Interviewer: The target is the lineage-specific thermal regulator protein: MTVDPGPGSLVQGTLHMLILKTLTLEPLHGYGIGVRLEQISDGGCRVNGGSLFPALSRLERDGLIRGEWRVTENNRRAKYYHLTPQGRAQLKRETRQWEAQTTAIARILAATPGQV

The starting design is a 65-residue minibinder: SLEEIFDRLVDEAAEEFGNEKAAEFLREELKDILADIKEEDDDFTEEELKDFAEQIFWHAWDMFQ

Modelled complex:
Amino acid sequence: MTVDPGPGSLVQGTLHMLILKTLTLEPLHGYGIGVRLEQISDGGCRVNGGSLFPALSRLERDGLIRGEWRVTENNRRAKYYHLTPQGRAQLKRETRQWEAQTTAIARILAATPGQV
Amino acid sequence: SLEEIFDRLVDEAAEEFGNEKAAEFLREELKDILADIKEEDDDFTEEELKDFAEQIFWHAWDMFQ
């Protein structure tokens, strides 16, 4: 969990899952992933490059995403990321784990005196 | 060192493509990446670091063209 006092802080430990989810929609280059996350969350999820690029590299190293350099407009280059089959499977597992964790947290937060 | 690698990558980008503002943006982004690497105690190869730098530089190029 980050120590950011404002809205839009990323919940610690969710960045990989969110990147994988974003790539189910379409292949994107690195900064495009950050922009799409912010768009989908209506500003609730902002990710800086300092966290984003190491996360992408870790996911690629694990075979969960695959990067491909493309020549874009004006003969510039961008590295586009694609979700792999392993990445799709990992996303499903992490989504289930997240849902279980949020259910558990909700139960704790709803606890009253005398509950077990 | 990681700092030396990053400094070299910034210098190479500025020299090869001649966009000093994009190079400065790259320098600032790489500082944030360095902090993340040290906090997470990660081990990235020079090739991976070069990938970060190139992606950031071309993004910054569009910003400062």
């Amino acid at each position: 969990m980050t120590v950011d006092p404002g809205p839009g802080s990323l919940v610690q430990g969710t960045l990989h899952m969110l990147i994988l989810k974003t790539l189910t929609l379409e292949p994107l280059h690195g900064y495009g992933i950050g922009v799409r996350l912010e768009q989908i969350s209506d500003g609730g999820c902002r990710v800086n490059g300092g966290s984003l690029f190491p996360a992408l590299s870790r996911l690629e190293r694990d075979g969960l995403i695959r990067g491909e350099w493309r020549v874009t407009e004006n003969n510039r280059r961008a590295k586009y990321y694609h979700l792999t089959p392993q990445g799709r499977a990992q996303l499903k597992r992490e989504t289930r784990q997240w849902e279980a964790q949020t259910t558990a947290i909700a139960r704790i937060l709803a606890a009253t005196p005398g509950q077990v | 060192s990681l700092e030396e690698i990053f400094d070299r990558l910034v210098d190479e980008a500025a020299e090869e493509f001649g966009n000093e503002k994009a190079a400065e943006f790259l320098r600032e982004e790489l500082k944030d990446i360095l902090a993340d690497i040290k906090e997470e105690d990660d081990d990235f190869t020079e090739e991976e670091l070069k990938d970060f730098a190139e992606q950031i530089f071309w993004h910054a190029w569009d910003m400062f063209q």

Where do they meet?

Designer: The binder's second and third helices and the loop between them cover target helix residues Tyr31, Gly50, Phe53, Pro54, Arg58 and Arg61, and strand residues Trp69, Arg76, Lys79 and Tyr81. All structures and binding effects here are computed, not measured.

Interviewer: With that design as the template, we begin with Ile33Val. Ile33 rests against target Gly50, Phe53 and Pro54.

Designer: The predicted effect is neutral. Valine only grazes target Gly49, Gly50 and Pro54, but a smaller nonpolar residue seems tolerable. The template changes only on an improvement, so Ile33 stays.

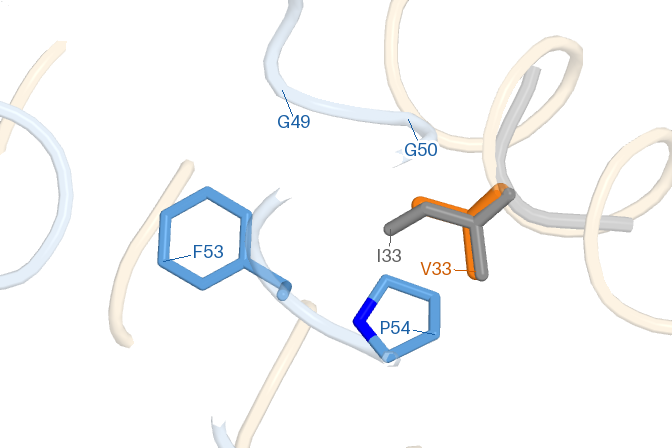
Ile33Val, old side chain gray and new orange, with target Gly50, Phe53 and Pro54 in blue. These views use one predicted model apiece and draw its polar contacts as dashes; the text counts only contacts that most of the models share.

Interviewer: What about Gln55Phe? Gln55 lies among target Phe53, Trp69, Lys79 and Tyr81, hydrogen-bonding to Tyr81.

Designer: The modelled interface deteriorates sharply, and the binder cannot be placed reliably. A rigid ring lacking glutamine's amide probably suits neither the space nor the hydrogen bond.

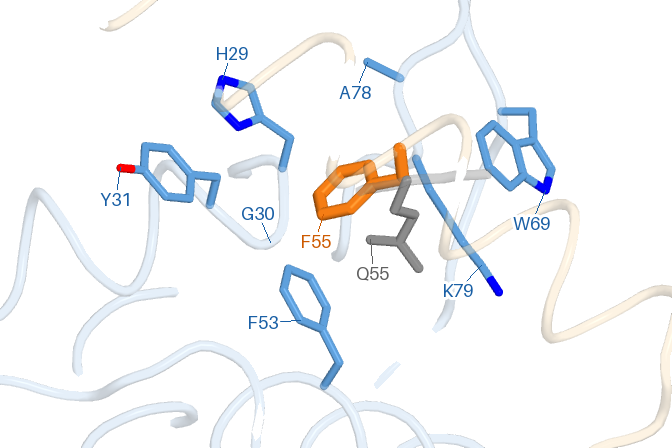
Gln55Phe with target Tyr31, Phe53, Trp69 and Lys79.

Interviewer: And Phe25Ala/Glu54Arg? Phe25 touches target Tyr31, while Glu54 meets target Trp69 and forms a salt bridge with Arg77.

Designer: This is a poorer predicted binder. Ala25 loses its contact, Arg54 keeps only Trp69, and binder Glu29 loses its hydrogen bond to Tyr31. Either lost aromatic packing or the charge reversal could be responsible.

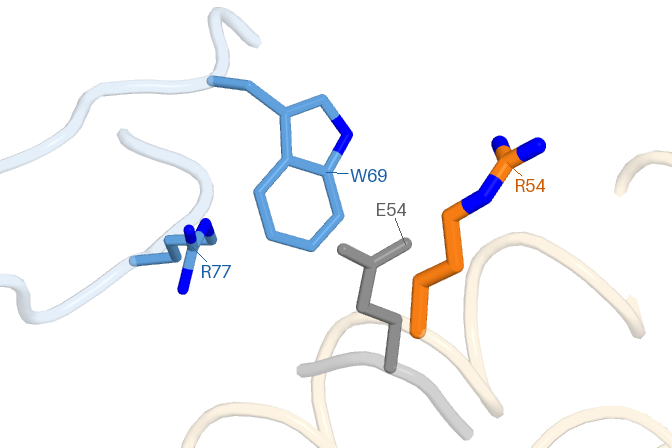
Glu54Arg with target Trp69 and Arg77.

Interviewer: Asp42, in the binder's loop, pairs with target Arg58. How does Asp42Tyr fare?

Designer: Its predicted effect is negative. Tyrosine lies against target Pro54 and Arg58, but the salt bridge goes, and binder Ile33 and Asp36 leave Pro54. The new packing apparently cannot repay those losses.

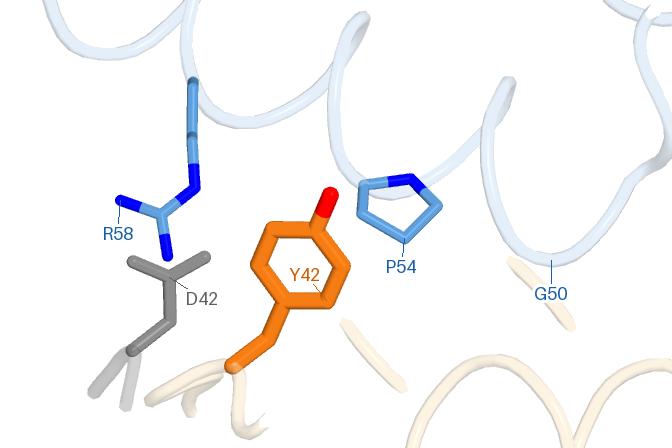
Asp42Tyr with target Gly50, Pro54 and Arg58.

Interviewer: Glu29Lys changes a hydrogen-bond partner of target Tyr31. What follows?

Designer: The modelled interface deteriorates. Lysine only brushes Tyr31, and binder Asp36 loses target Pro54 and Arg58. The tyrosine hydroxyl probably favors an acceptor here, which lysine's side chain lacks.

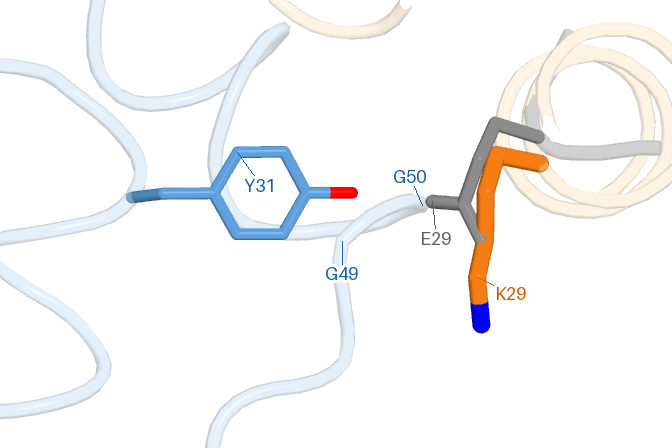
Glu29Lys with target Tyr31, Gly49 and Gly50.

Interviewer: Glu29Tyr/Ile56Thr replaces that same glutamate, plus an isoleucine touching target Tyr31 and Phe53.

Designer: That makes a far poorer predicted binder, with no dependable placement. Disturbing two neighbors of Tyr31 may be too much, though this round cannot separate them.

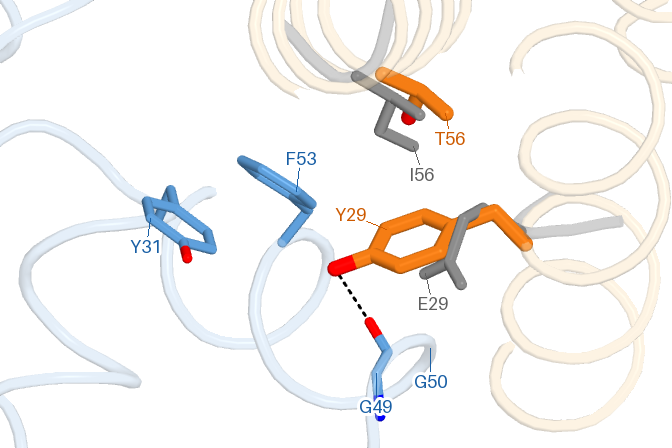
Glu29Tyr/Ile56Thr with target Tyr31 and Phe53.

Interviewer: What does Asp36Val do? Asp36 contacts target Pro54 and forms a salt bridge with Arg58.

Designer: Predicted binding is about unchanged. Valine settles against target Gly50, while binder Glu40 picks up Arg58, perhaps compensating for the missing acid.

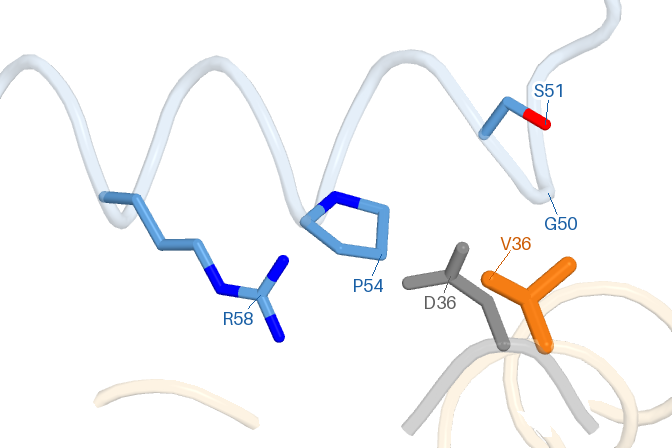
Asp36Val with target Gly50, Pro54 and Arg58.

Interviewer: Ile33Asn returns to the isoleucine over target Gly50, Phe53 and Pro54.

Designer: Here the predicted effect is negative. Asparagine hydrogen-bonds to Gly50's backbone but leaves the other two, and binder Asp36 and Phe44 lose target Arg58. Since valine is tolerated, polarity is the likely problem.

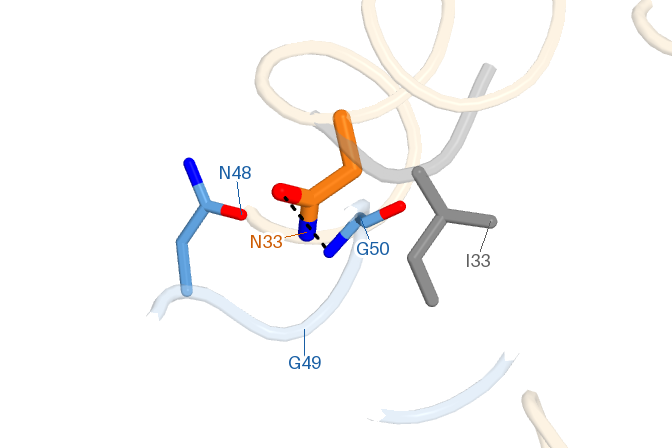
Ile33Asn with target Asn48, Gly49 and Gly50, the old binder laid onto the new pose.

Interviewer: And Asp32Ser/Trp61Arg? Asp32 skims target Gly50, and binder Trp61 leans on target Arg76.

Designer: The modelled interface improves, and this becomes the template. Ser32 lightly touches target Asn48 and Gly50, and the binder's new Arg61 has no lasting contact. Binder Asp43 gains a backbone hydrogen bond with the target's Arg61. These contacts do not clearly explain the gain, and neither mutation can take sole credit.

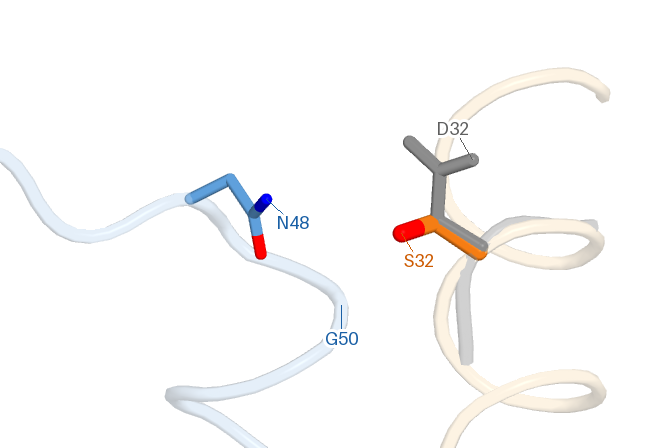
Asp32Ser with target Asn48 and Gly50.

Interviewer: Arg61Met/Gln65Arg replaces that free binder arginine and a glutamine just within reach of target Arg76.

Designer: It is a poorer predicted binder than the new template. Met61 makes a backbone hydrogen bond with Arg76, but Arg65 puts a positive charge against that same residue, and binder Ile33 loses target Phe53 and Pro54. Repulsion may contribute, though neither mutation is isolated.

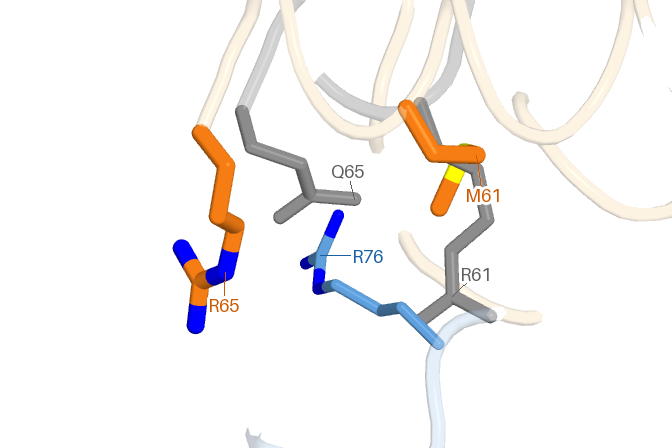
Arg61Met/Gln65Arg with target Arg76.

Interviewer: How about Gln55Tyr, at the glutamine bonded to target Tyr81?

Designer: The predicted effect is strongly negative, and no trustworthy binding arrangement emerges. Tyrosine's hydroxyl does not rescue the ring, suggesting that bulk and shape matter here.

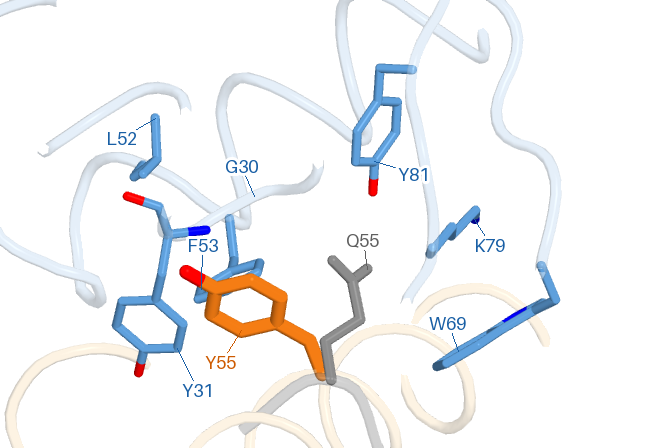
Gln55Tyr laid onto the earlier design's pose, with target Phe53, Trp69, Lys79 and Tyr81.

Interviewer: Now Ile56Thr comes alone, at the contact with target Tyr31 and Phe53.

Designer: The modelled interface deteriorates. Threonine scarcely reaches either ring, and binder Phe25 also loses Tyr31. These aromatics seem to need a larger, nonpolar neighbor.

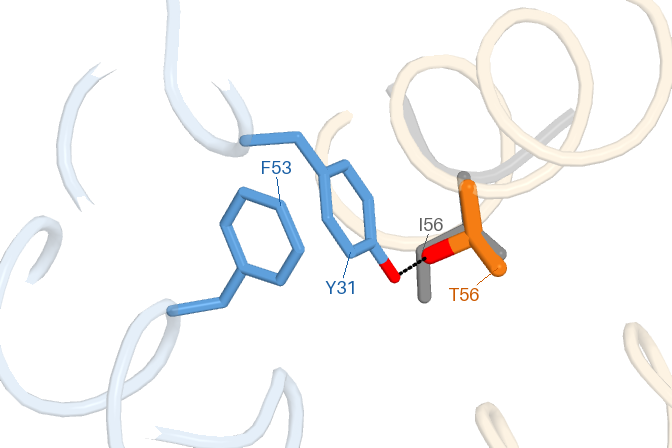
Ile56Thr with target Tyr31 and Phe53.

Interviewer: Glu48 forms a salt bridge with target Arg61. What happens with Glu48Arg?

Designer: The result is a poorer predicted binder. Arg48 hydrogen-bonds to target Ser57, but target Arg61 loses the bridge and its contacts with binder Asp43 and Phe44. The acid probably helps hold that arginine in place.

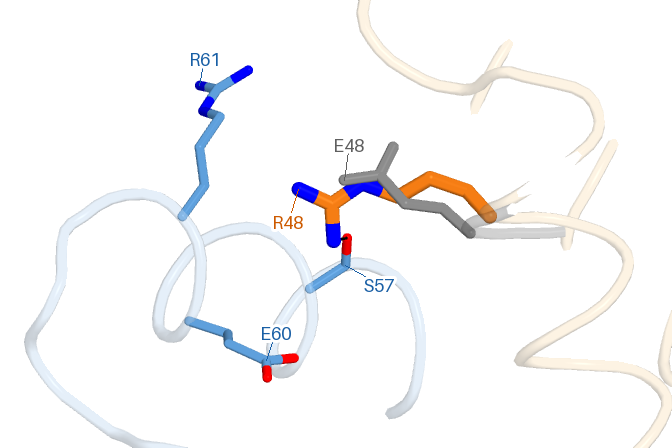
Glu48Arg with target Ser57, Glu60 and Arg61.

Interviewer: And Phe52Ile, where the ring meets target Phe53 and Ser57?

Designer: The predicted effect is positive, so Ile52 joins the template. It keeps only Phe53, and binder Asp51 comes near the like-charged target Glu60. A smaller hydrophobe may fit more easily, but the contacts alone do not explain the gain.

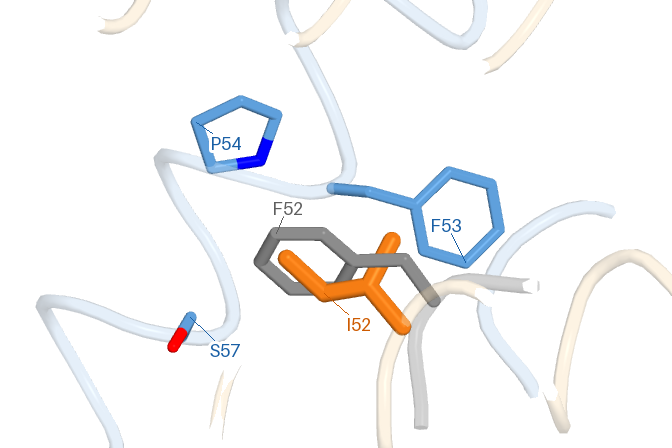
Phe52Ile with target Phe53, Pro54 and Ser57.

Interviewer: His59 sits against target Tyr31. What does His59Gly give?

Designer: The modelled interface holds about level, so His59 stays. Glycine hardly meets Tyr31, but binder Met63 now reaches it and binder Ile37 reaches target Pro54, possibly offsetting the loss.

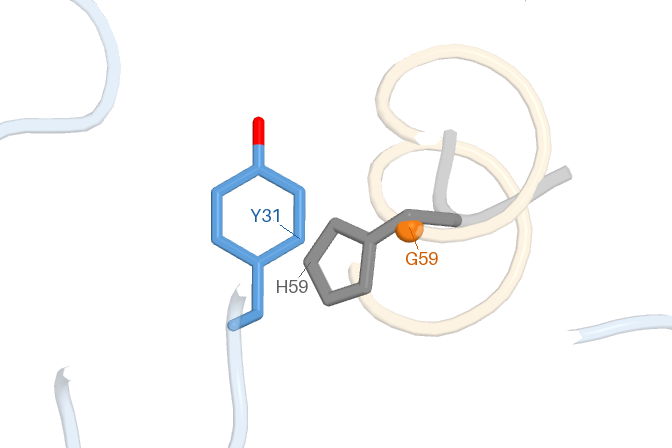
His59Gly with target Tyr31.

Interviewer: Next is Asp42Leu/Gln55Val. Asp42 now pairs with target Arg58 and Arg61, and Gln55 still bonds to target Tyr81.

Designer: This is a much poorer predicted binder. Leucine only grazes target Pro54, while valine keeps target Phe53, Trp69 and Lys79 but loses Tyr81. Lost polar interactions are the likely cause, with each mutation's share unknown.

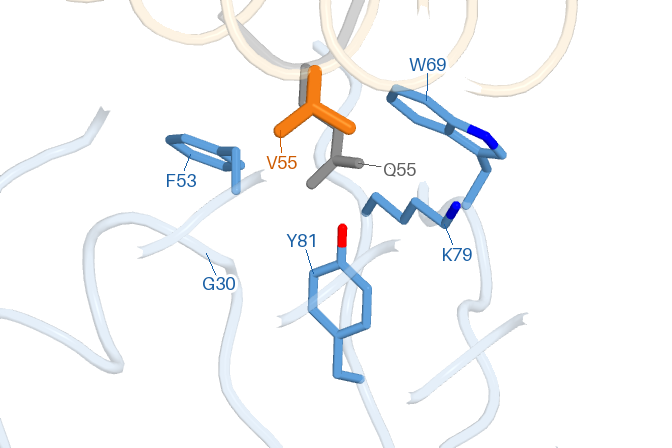
Gln55Val with target Phe53, Trp69, Lys79 and Tyr81.

Interviewer: What about Phe17Leu? Phe17, in the binder's first helix, makes no consistent target contact.

Designer: The modelled interface improves, and Leu17 is kept. It has no consistent contact either, while binder Ile37 gains target Pro54 and binder Ile56 loses target Phe53. The cause is unclear, though the binder's helices may settle differently.

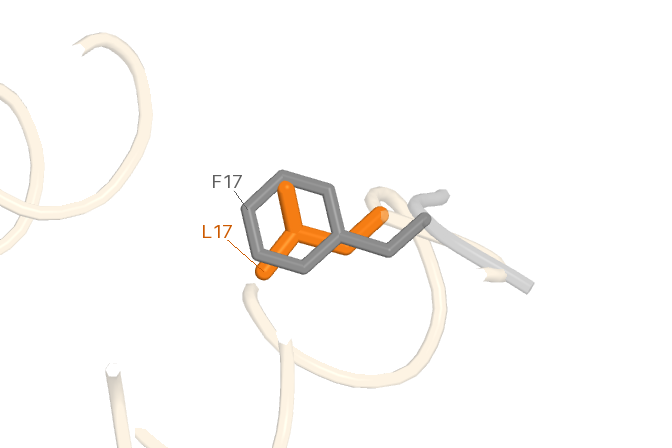
Phe17Leu, with no target residue close enough to be drawn.

Interviewer: Which design is best overall?

Designer: The one carrying Phe17Leu/Asp32Ser/Phe52Ile/Trp61Arg, a far better predicted binder than the start, with a confidently modelled interface: SLEEIFDRLVDEAAEELGNEKAAEFLREELKSILADIKEEDDDFTEEELKDIAEQIFWHARDMFQ

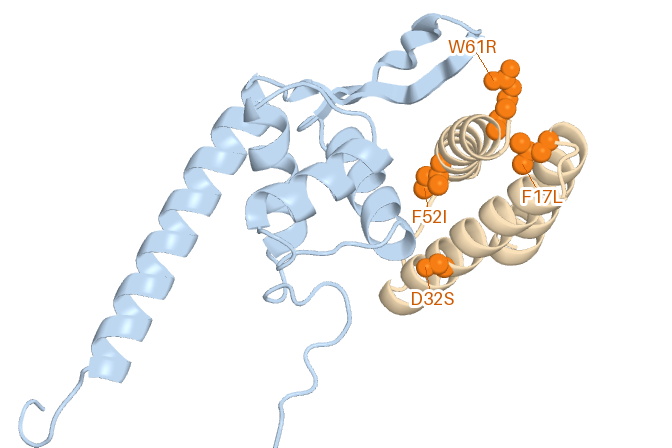
The final complex, target pale blue and binder pale orange, with Phe17Leu/Asp32Ser/Phe52Ile/Trp61Arg as orange spheres.

Interviewer: So what does this target want from a binder?

Designer: The predictions favor glutamine at binder position 55, fitting among target Phe53, Trp69 and Lys79 and bonding to Tyr81. Around target Tyr31, they favor an acceptor at binder position 29 and a sizeable hydrophobe at 56, with Phe25 alongside. Binder Ile33, Ile37, Phe44 and Ile52 give target Phe53 and Pro54 a nonpolar cover, with isoleucine preferred to phenylalanine at 52. Acids at binder positions 42 and 48 suit target Arg58 and Arg61. Binder positions 36 and 59 appear more forgiving, and leucine is favored at 17, outside the interface.

On the binder, the predictions argue against aromatic rings at 55, small polar residues at 33 or 56, losing the acid at 42, and positive charge at 29, 48 or, less certainly, 65.